Designing a minibinder against a YkgJ family protein

The surface this binder covers, on a YkgJ family cysteine cluster protein from Thermotogales, spans helices, strands and loops. It mixes aromatic and aliphatic side chains with a number of acidic ones.

Target sequence: MKKNIGIEIPGICKACGGKCCKTFPGLATPEDFGAPDRDLMREKLLKALISGRWTVDWVDQDAELYFVRPAIKGFEGSVFDHAYNGECTFLTNTGCELDFSERPESCRMLIPKLEERCDPQGYTRMYVSKIWKDYVDVLIDVAIEVENSQ

The starting design, a 67-residue minibinder: SRERRRRLESLLRAFTGKYPRAAARLREANRAYAAGDGKYSPEQRDRIRNRAQMYRAIVRRLRRQLA

Co-folded model of the target and the binder:
């Protein structure tokens, strides 16, 4: 069963000032970075990680459970960054700096709610890391190359 | 391929050099904390630890790929 596509509700999101992004950035999936085309993935991941606005985080390094997310404010430029809290680098006074189509999948699937936490529809770190597992070879190879170049 | 192997060997050499330095920085941060020195915040110390752990993981991965 497919998850419902979330819709930004401008009035709610502007009024709350991006409360979801203040606690932790959204979680990307391989499709956000060109999956399943591995050559395209290398290109997009390279650009994203070099920008310093995206980072590789993980659930468990030994199990190779990694994922990509926006950087946390104050920690841009780190190719690898492990954290559980922090404000998304793309959050501004007026909401997310990214156009809706360019946001992490968890952000596009988020169901806004007026008086409680928005519904993430099960987009957890574990969930996205399992999806990334099929692409960990391209992800970690690119990340190692960027880390080495700095 | 042979080209890929040469790239992996070069990366292994690079990160084998980076890991001891990151581990030394972690030991320094831990000593400063134990001494009551406010040089590193708890958040900064966590990030120093995570970097050292990540470099160790990279070295292990590159060794597995070359085995």
């Amino acid at each position: 069963m497919k998850k419902n596509i979330g819709i930004e509700i401008p009035g709610i999101c502007k009024a709350c000032g991006g409360k979801c992004c203040k606690t932790f950035p959204g979680l990307a999936t391989p499709e956000d970075f060109g999956a399943p085309d591995r050559d395209l993935m290398r290109e997009k991941l390279l650009k994203a990680l070099i920008s310093g606005r995206w980072t590789v985080d993980w659930v468990d390094q030994d199990a190779e459970l990694y994922f990509v997310r926006p950087a946390i404010k104050g920690f841009e430029g780190s190719v690898f960054d492990h954290a559980y809290n922090g404000e998304c680098t793309f959050l501004t006074n007026t909401g997310c700096e990214l156009d809706f189509s360019e946001r992490p999948e968890s952000c596009r699937m988020l169901i806004p709610k007026l008086e409680e936490r928005c519904d993430p529809q099960g987009y957890t770190r574990m969930y996205v890391s399992k999806i990334w597992k099929d692409y960990v070879d391209v992800l970690i190879d690119v990340a190692i190359e960027v880390e080495n170049s700095q | 391929s042979r080209e890929r192997r040469r790239r992996l060997e070069s990366l292994l050499r690079a990160f084998t050099g980076k890991y001891p330095r990151a581990a030394a920085r972690l030991r320094e941060a831990n000593r400063a904390y134990a001494a009551g020195d406010g040089k590193y915040s708890p958040e900064q110390r966590d990030r120093i630890r995570n970097r050292a752990q990540m470099y160790r993981a990279i070295v292990r991965r590159l060794r597995r790929q070359l085995a």

Every structure here is computer-generated, and every effect on binding is predicted from those structures rather than measured.

The binder meets the target with two helices. Its L11 and F15 belong to the first, and the interface positions from 43 to 64 belong to the second. Each variant is built from, and compared with, the best design so far, called the parent sequence. Substitutions are always in the binder.

1. Q: E43N/R51K/I58M/R61A alters the second helix. E43 touches target F75, R51 pairs with target E147, I58 rests on target F80 and I144, and R61 reaches target E64 and I140. Quick check on the prediction: gain, loss, or wash? A: A large loss. The binder cannot be placed reliably, so there are no new contacts to read. Removing R61's salt bridge while reshaping a hydrophobic contact may be too disruptive.

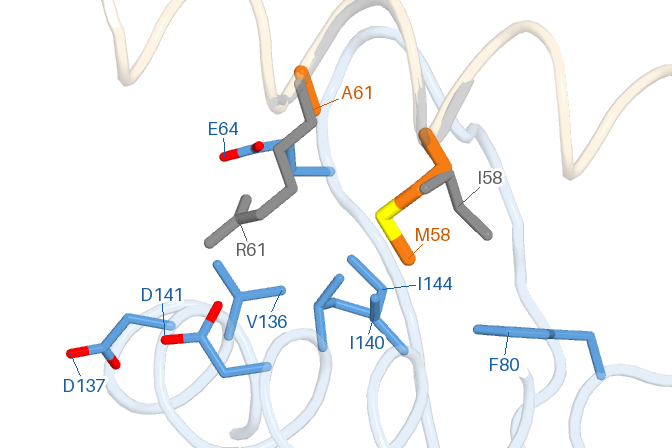
R61A and I58M laid onto the parent's pose, with old side chains gray, new ones orange, and target residues, including E64, F80, I140 and I144, blue. Only one of the repeated predictions is pictured each time, with dashes for its possible hydrogen bonds; the text follows the consensus of the predictions, so the two can differ.

2. Q: In M54P/A67R, the original methionine lies against target W58, Y66 and F80, while the terminal alanine has no lasting contact. Should the pair hurt or help binding? A: Hurt, and badly, the prediction says. P54 misses target Y66, binder N50 leaves target W58, and R67 finds no steady partner. Proline is the likely culprit, since it interrupts a helix's backbone hydrogen bonds.

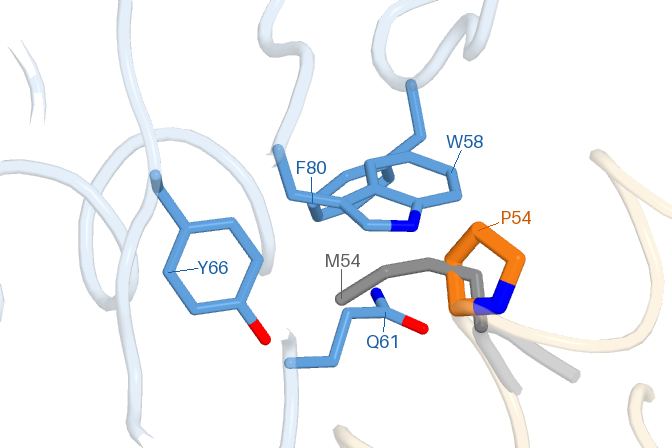
M54P beside target W58, Q61, Y66 and F80.

3. Q: E43R/M54I replaces the glutamate on target F75 and the methionine on target W58, Y66 and F80. In predicted binding, is this an improvement or a regression? A: An improvement, and both substitutions enter the parent sequence. Both positions keep their partners. Elsewhere, binder R7 gains a salt bridge to target E145 and binder Q65 a hydrogen bond to target D141, though R47 eases off target D81. Arginine may suit the acidic neighborhood, and isoleucine may fit the aromatic cluster more firmly, but their effects cannot be separated.

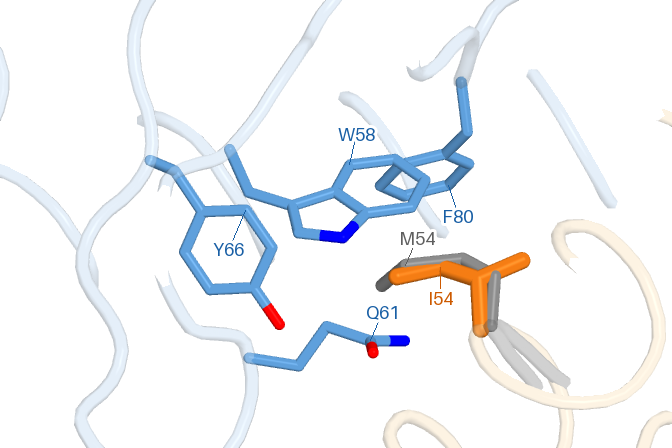
M54I with target W58, Q61, Y66 and F80.

4. Q: With I58M/R61V, the outgoing isoleucine contacts target F80 and I144, and the arginine lies on target I140 while pairing with E64 and D141. Does the change hurt predicted binding? A: Yes, severely. No dependable binding arrangement emerges. Variant 1 also combines I58M with the removal of R61, which suggests that at least one of these original side chains is important.

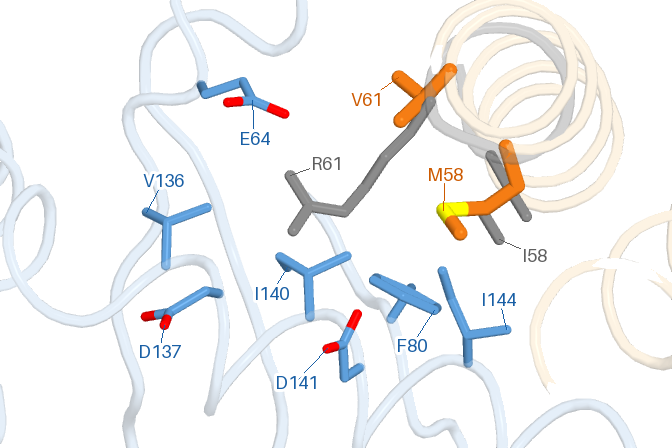
R61V and I58M laid onto the parent's pose, near target E64, F80, I140, D141 and I144.

5. Q: R47Q/Y55K swaps an arginine that touches target F75 and hydrogen-bonds to S78, plus a tyrosine that leans on and hydrogen-bonds to target E147. Is the computed result a gain, a loss, or a wash? A: A large loss. Q47 preserves its contacts, K55 forms a salt bridge with target E147, and R43 gains one with target D81, but I54 loses target Y66. The new charge pairs may be poor compensation for the ring's packing.

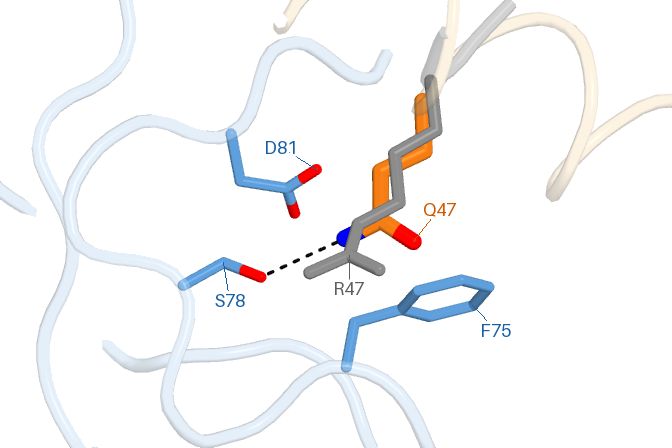
R47Q beside target F75, S78 and D81.

6. Q: F15L/Q53Y changes a ring spanning target I144, E147 and N148, and a glutamine with a backbone hydrogen bond to target Q61. Would you say it hurts or helps? A: It hurts predicted binding greatly. L15 retains only target I144, Y53 merely grazes target Q61, and binder R61 loses target I140 and D141. Leucine may be too small to cover this stretch of target helix, although Y53 could share the blame.

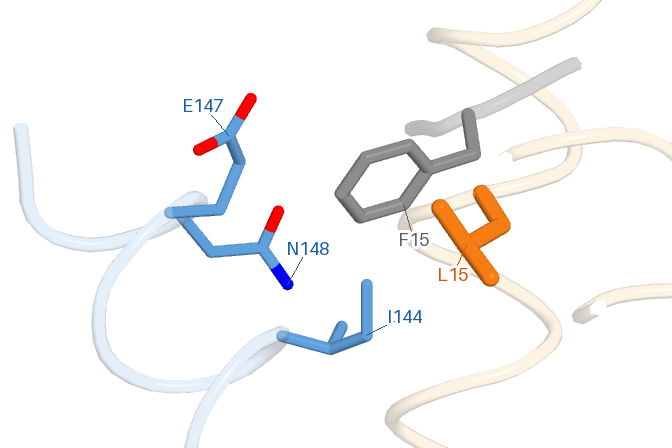
F15L with target I144, E147 and N148.

7. Q: R47H/Q53I replaces the arginine at target F75 and S78 and the glutamine at target Q61. Is it an improvement or a regression over the parent sequence? A: A predicted improvement, and both substitutions carry forward. H47 keeps arginine's contacts and adds packing and a hydrogen bond with target D81. Binder I53 and A57 settle against target Q61, while R43 pairs with target D81 despite approaching the target's positive R69. A compact polar ring plausibly fits this loop well, though the packing around I53 may matter too.

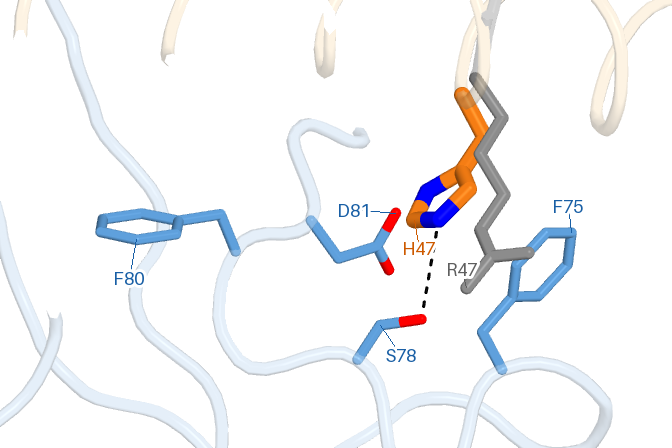
R47H beside target F75, S78, F80 and D81.

8. Q: H47I/I53R exchanges the histidine on target F75, S78 and D81 and the isoleucine on target Q61. Does it hurt modelled binding? A: Yes, by a wide margin. I47 holds only target F75, R53 hardly reaches target Q61, and binder A57 and N50 lose target Q61 and H82, respectively. Isoleucine's side chain cannot hydrogen-bond, which probably compounds the lost packing.

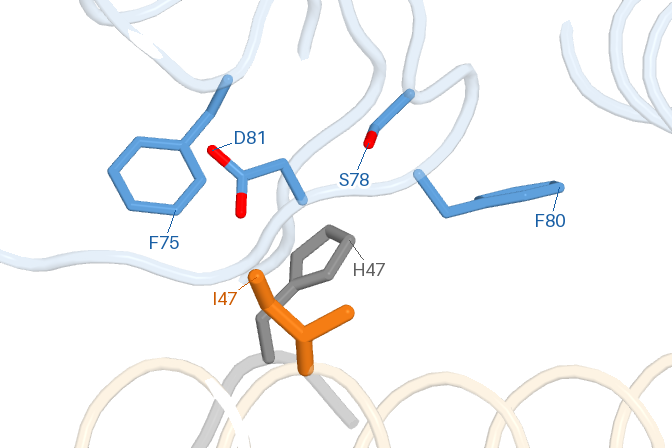
H47I with target F75, S78, F80 and D81.

9. Q: F15R/R43L/Y55R/I58Y involves both helices. F15 covers target I144, E147 and N148, R43 engages target F75 and D81, Y55 meets target E147, and I58 sits on target F80 and I144. Gain, loss, or wash? A: A large predicted loss, with no trustworthy placement of the binder. Putting charges where rings once packed, and a bulky ring at 58, could spoil the fit, but no single cause can be identified.

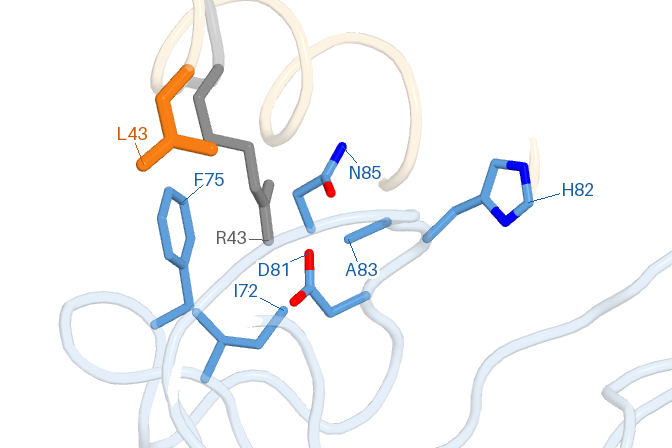
R43L laid onto the parent's pose, near target I72, F75, D81 and H82.

10. Q: L11V/R43A/R51K/I53V shortens the side chains that meet target I144 and N148, F75 and D81, E147, and Q61, respectively. Does that hurt or help? A: It hurts predicted binding sharply. Both valines only skim their partners. K51 keeps its salt bridge, but A43 cannot pair with target D81, and H47 stops packing there. The likely problem is lost reach at several places at once.

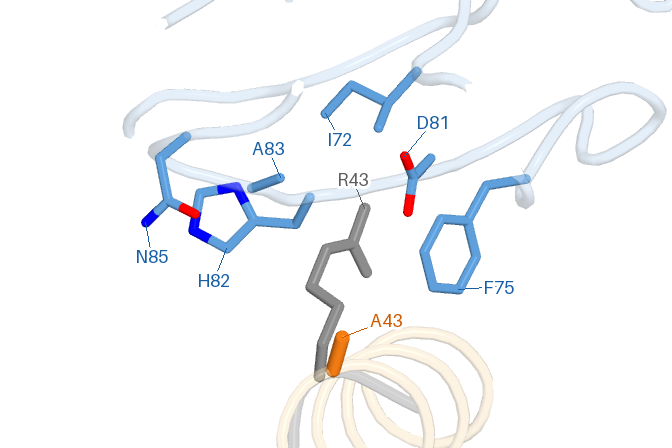
R43A beside target I72, F75, D81 and H82.

11. Q: H47F/R51S replaces the histidine hydrogen-bonded to target S78 and D81 and the arginine paired with target E147. In computed binding, is it an improvement or a regression? A: A regression. F47 lies against target F75 and S78 without hydrogen bonds, and S51 has no stable partner. Losing polar contacts to both acidic residues probably explains the decline.

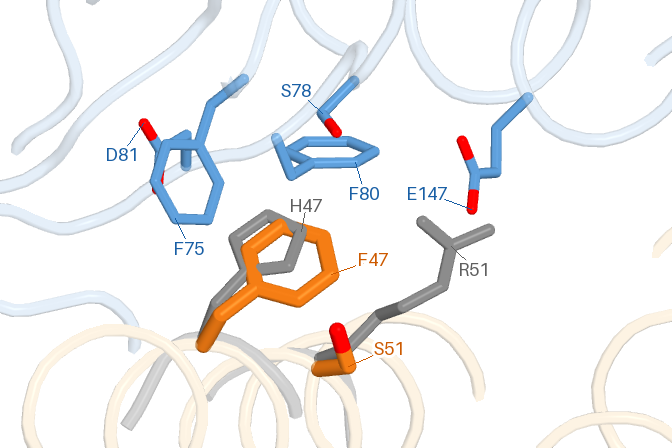
H47F and R51S with target F75, S78, D81 and E147.

12. Q: In E3A/R43Q/H47F/I53Q, the original E3 has no regular contact, R43 and H47 engage the target loop around F75 and D81, and I53 rests on target Q61. Is binding expected to suffer? A: Yes, it is. A3 remains unengaged, Q43 lets go of the loop, F47 keeps only target F75, and Q53 just brushes target Q61. As in variant 11, a looser hold on target D81 is a plausible contributor.

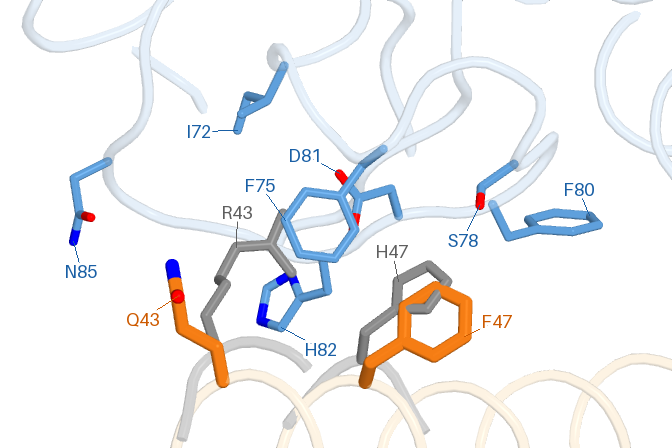
H47F and R43Q beside target F75, S78, D81 and H82.

13. Q: R7E/F15D/K18R/Q65E faces a target helix. R7 pairs with target E145, F15 covers target I144, E147 and N148, K18 touches target N148, and Q65 grazes target D141. Quick check: gain, loss, or wash? A: A large predicted loss. E7 sits near the target's negative D141 and E145, D15 makes only glancing contact, and E65 makes none that lasts. R18 gains a salt bridge to target E147 and hydrogen bonds, but repulsion and the missing ring appear to outweigh them.

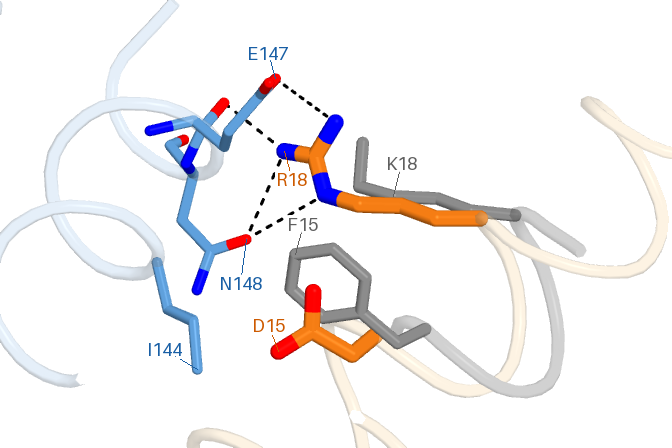
K18R and F15D with target I144, E147 and N148.

14. Q: Consider Y33F/H47Y/I54L/A57S. Y33 has no steady partner, H47 holds target F75, S78 and D81, I54 contacts target W58, Q61, Y66 and F80, and A57 touches target Q61. Does the set hurt or help? A: It hurts considerably in the prediction. L54 retains only target F80, Y47 misses target D81, and binder I53 and S57 fall away from target Q61. F33 stays uninvolved. Leucine and isoleucine are the same size, so branching may matter at 54, though this variant does not isolate it.

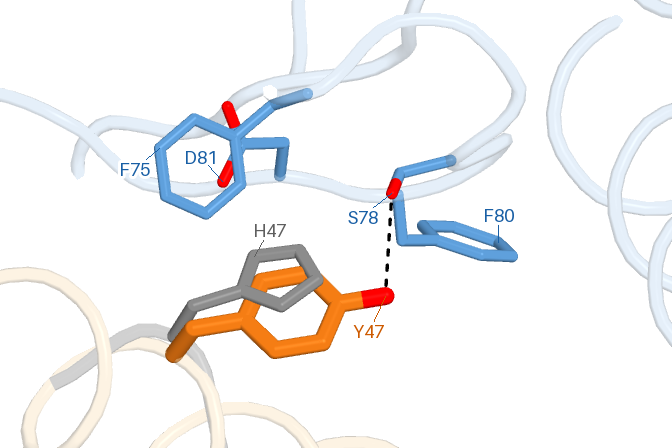
H47Y beside target F75, S78, F80 and D81.

15. Q: In A32L/N50S/Y55F/R63K, the outgoing N50 touches target W58 and H82, and Y55 lies on and hydrogen-bonds to target E147. A32 and R63 have no consistent contact. Improvement or regression? A: An improvement in predicted binding, and all four join the parent sequence. S50 keeps target W58, F55 packs against target E147 without the hydrogen bond, and L32 and K63 remain off the interface. Binder R61 also loses its salt bridge to target D141. The contacts do not explain this gain.

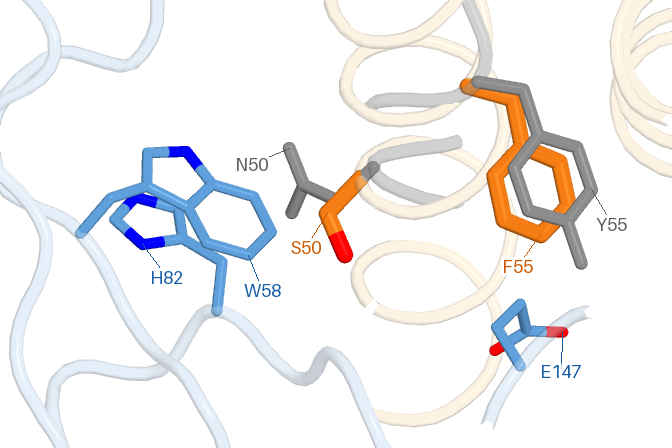
N50S and Y55F with target W58, H82 and E147.

16. Q: L11F/H47W/R61V/R64K replaces the leucine on target I144 and N148, the histidine on target F75, S78 and D81, and both arginines paired with target E64. Does it hurt predicted binding? A: Yes, heavily. F11 shifts to target I144 and E145, W47 misses target D81, and neither V61 nor K64 maintains a contact. Leaving target E64 without these partners probably adds to the cost of replacing histidine.

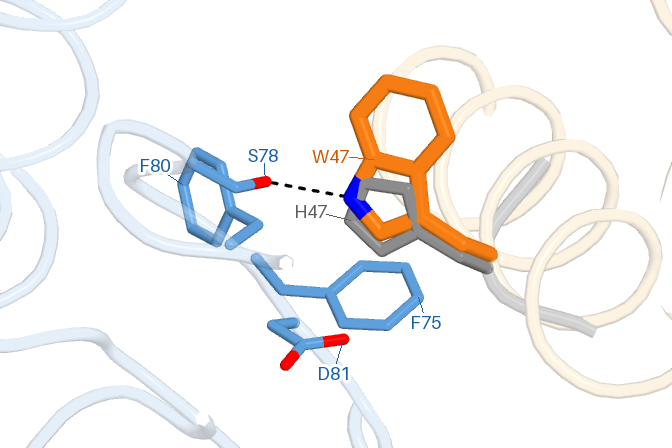
H47W beside target F75, S78, F80 and D81.

17. Q: H47D/I58V changes that same loop-binding histidine and the isoleucine spanning target F80 and I144. Is the modelled effect a gain, a loss, or a wash? A: A large loss. D47 gives up histidine's contacts and puts a negative charge beside target D81, while V58 no longer reaches target F80. Binder Q44 also loses target F75. Repulsion and thinner hydrophobic packing are both likely causes.

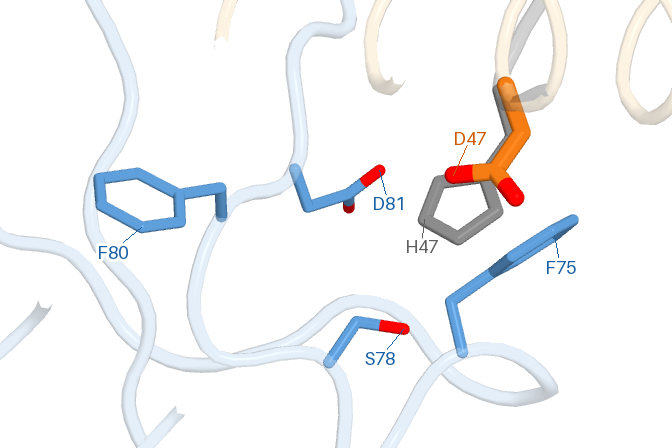
H47D with target F75, S78, F80 and D81.

18. Q: R7M/L11Y replaces the arginine paired with target E145 and the leucine on target I144 and N148. Would you say it hurts or helps? A: Neither. Predicted binding is about the same, and the parent sequence stays. M7 has no lasting contact, and F15 loses target N148. However, Y11 adds target E145 to leucine's contacts, and binder R4 pairs with target D141, so gains and losses may cancel.

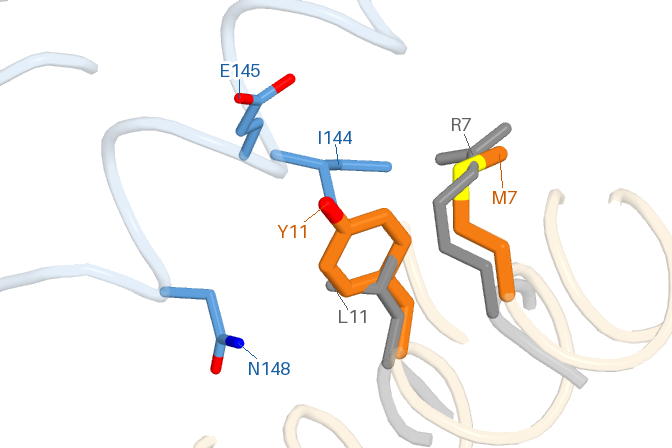
L11Y and R7M beside target I144, E145 and N148.

The best design is variant 15, which carries A32L/E43R/R47H/N50S/Q53I/M54I/Y55F/R63K relative to the start. Its predicted binding is far better than the starting design's, and its interface is modelled with confidence.

Final sequence: SRERRRRLESLLRAFTGKYPRAAARLREANRLYAAGDGKYSPRQRDHIRSRAIIFRAIVRRLKRQLA

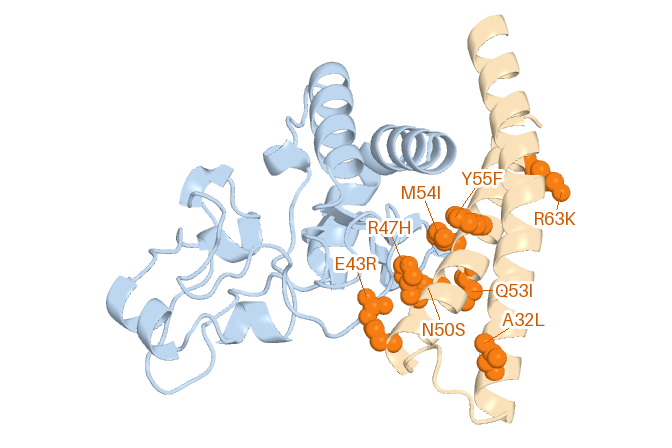
The final complex, with the target pale blue, the binder pale orange, and side chains that differ from the start as orange spheres.

So what does this target want? Every variant changes several residues, so preferences at single positions are inferences. The predictions favor a closely fitted hydrophobic center, with binder I54 on target W58, Y66 and F80, binder I58 across target F80 and I144, and binder I53 and A57 against target Q61. Along the target helix bearing I144, E147 and N148, they favor phenylalanine at binder position 15, leucine or possibly tyrosine at 11, and an aromatic ring at 55, whose hydroxyl appears dispensable. Serine is accommodated at 50, beside target W58.

Around that center, the predictions favor partners for the target's acids: binder R43 for D81, R51 for E147, and R61 and R64 for E64. The salt bridge from binder R7 seems more negotiable. At 47 they favor histidine, the only residue tried that packs against target F75 while hydrogen-bonding to both S78 and D81.

They argue against proline within the second helix, acidic side chains facing the target's acids, and stripping away the arginines at 43, 51 and 61. Even conservative hydrophobic swaps deserve caution, since leucine at 15 or 54, valine at 11, 53 or 58, and methionine at 58 all appear in variants predicted to bind much worse.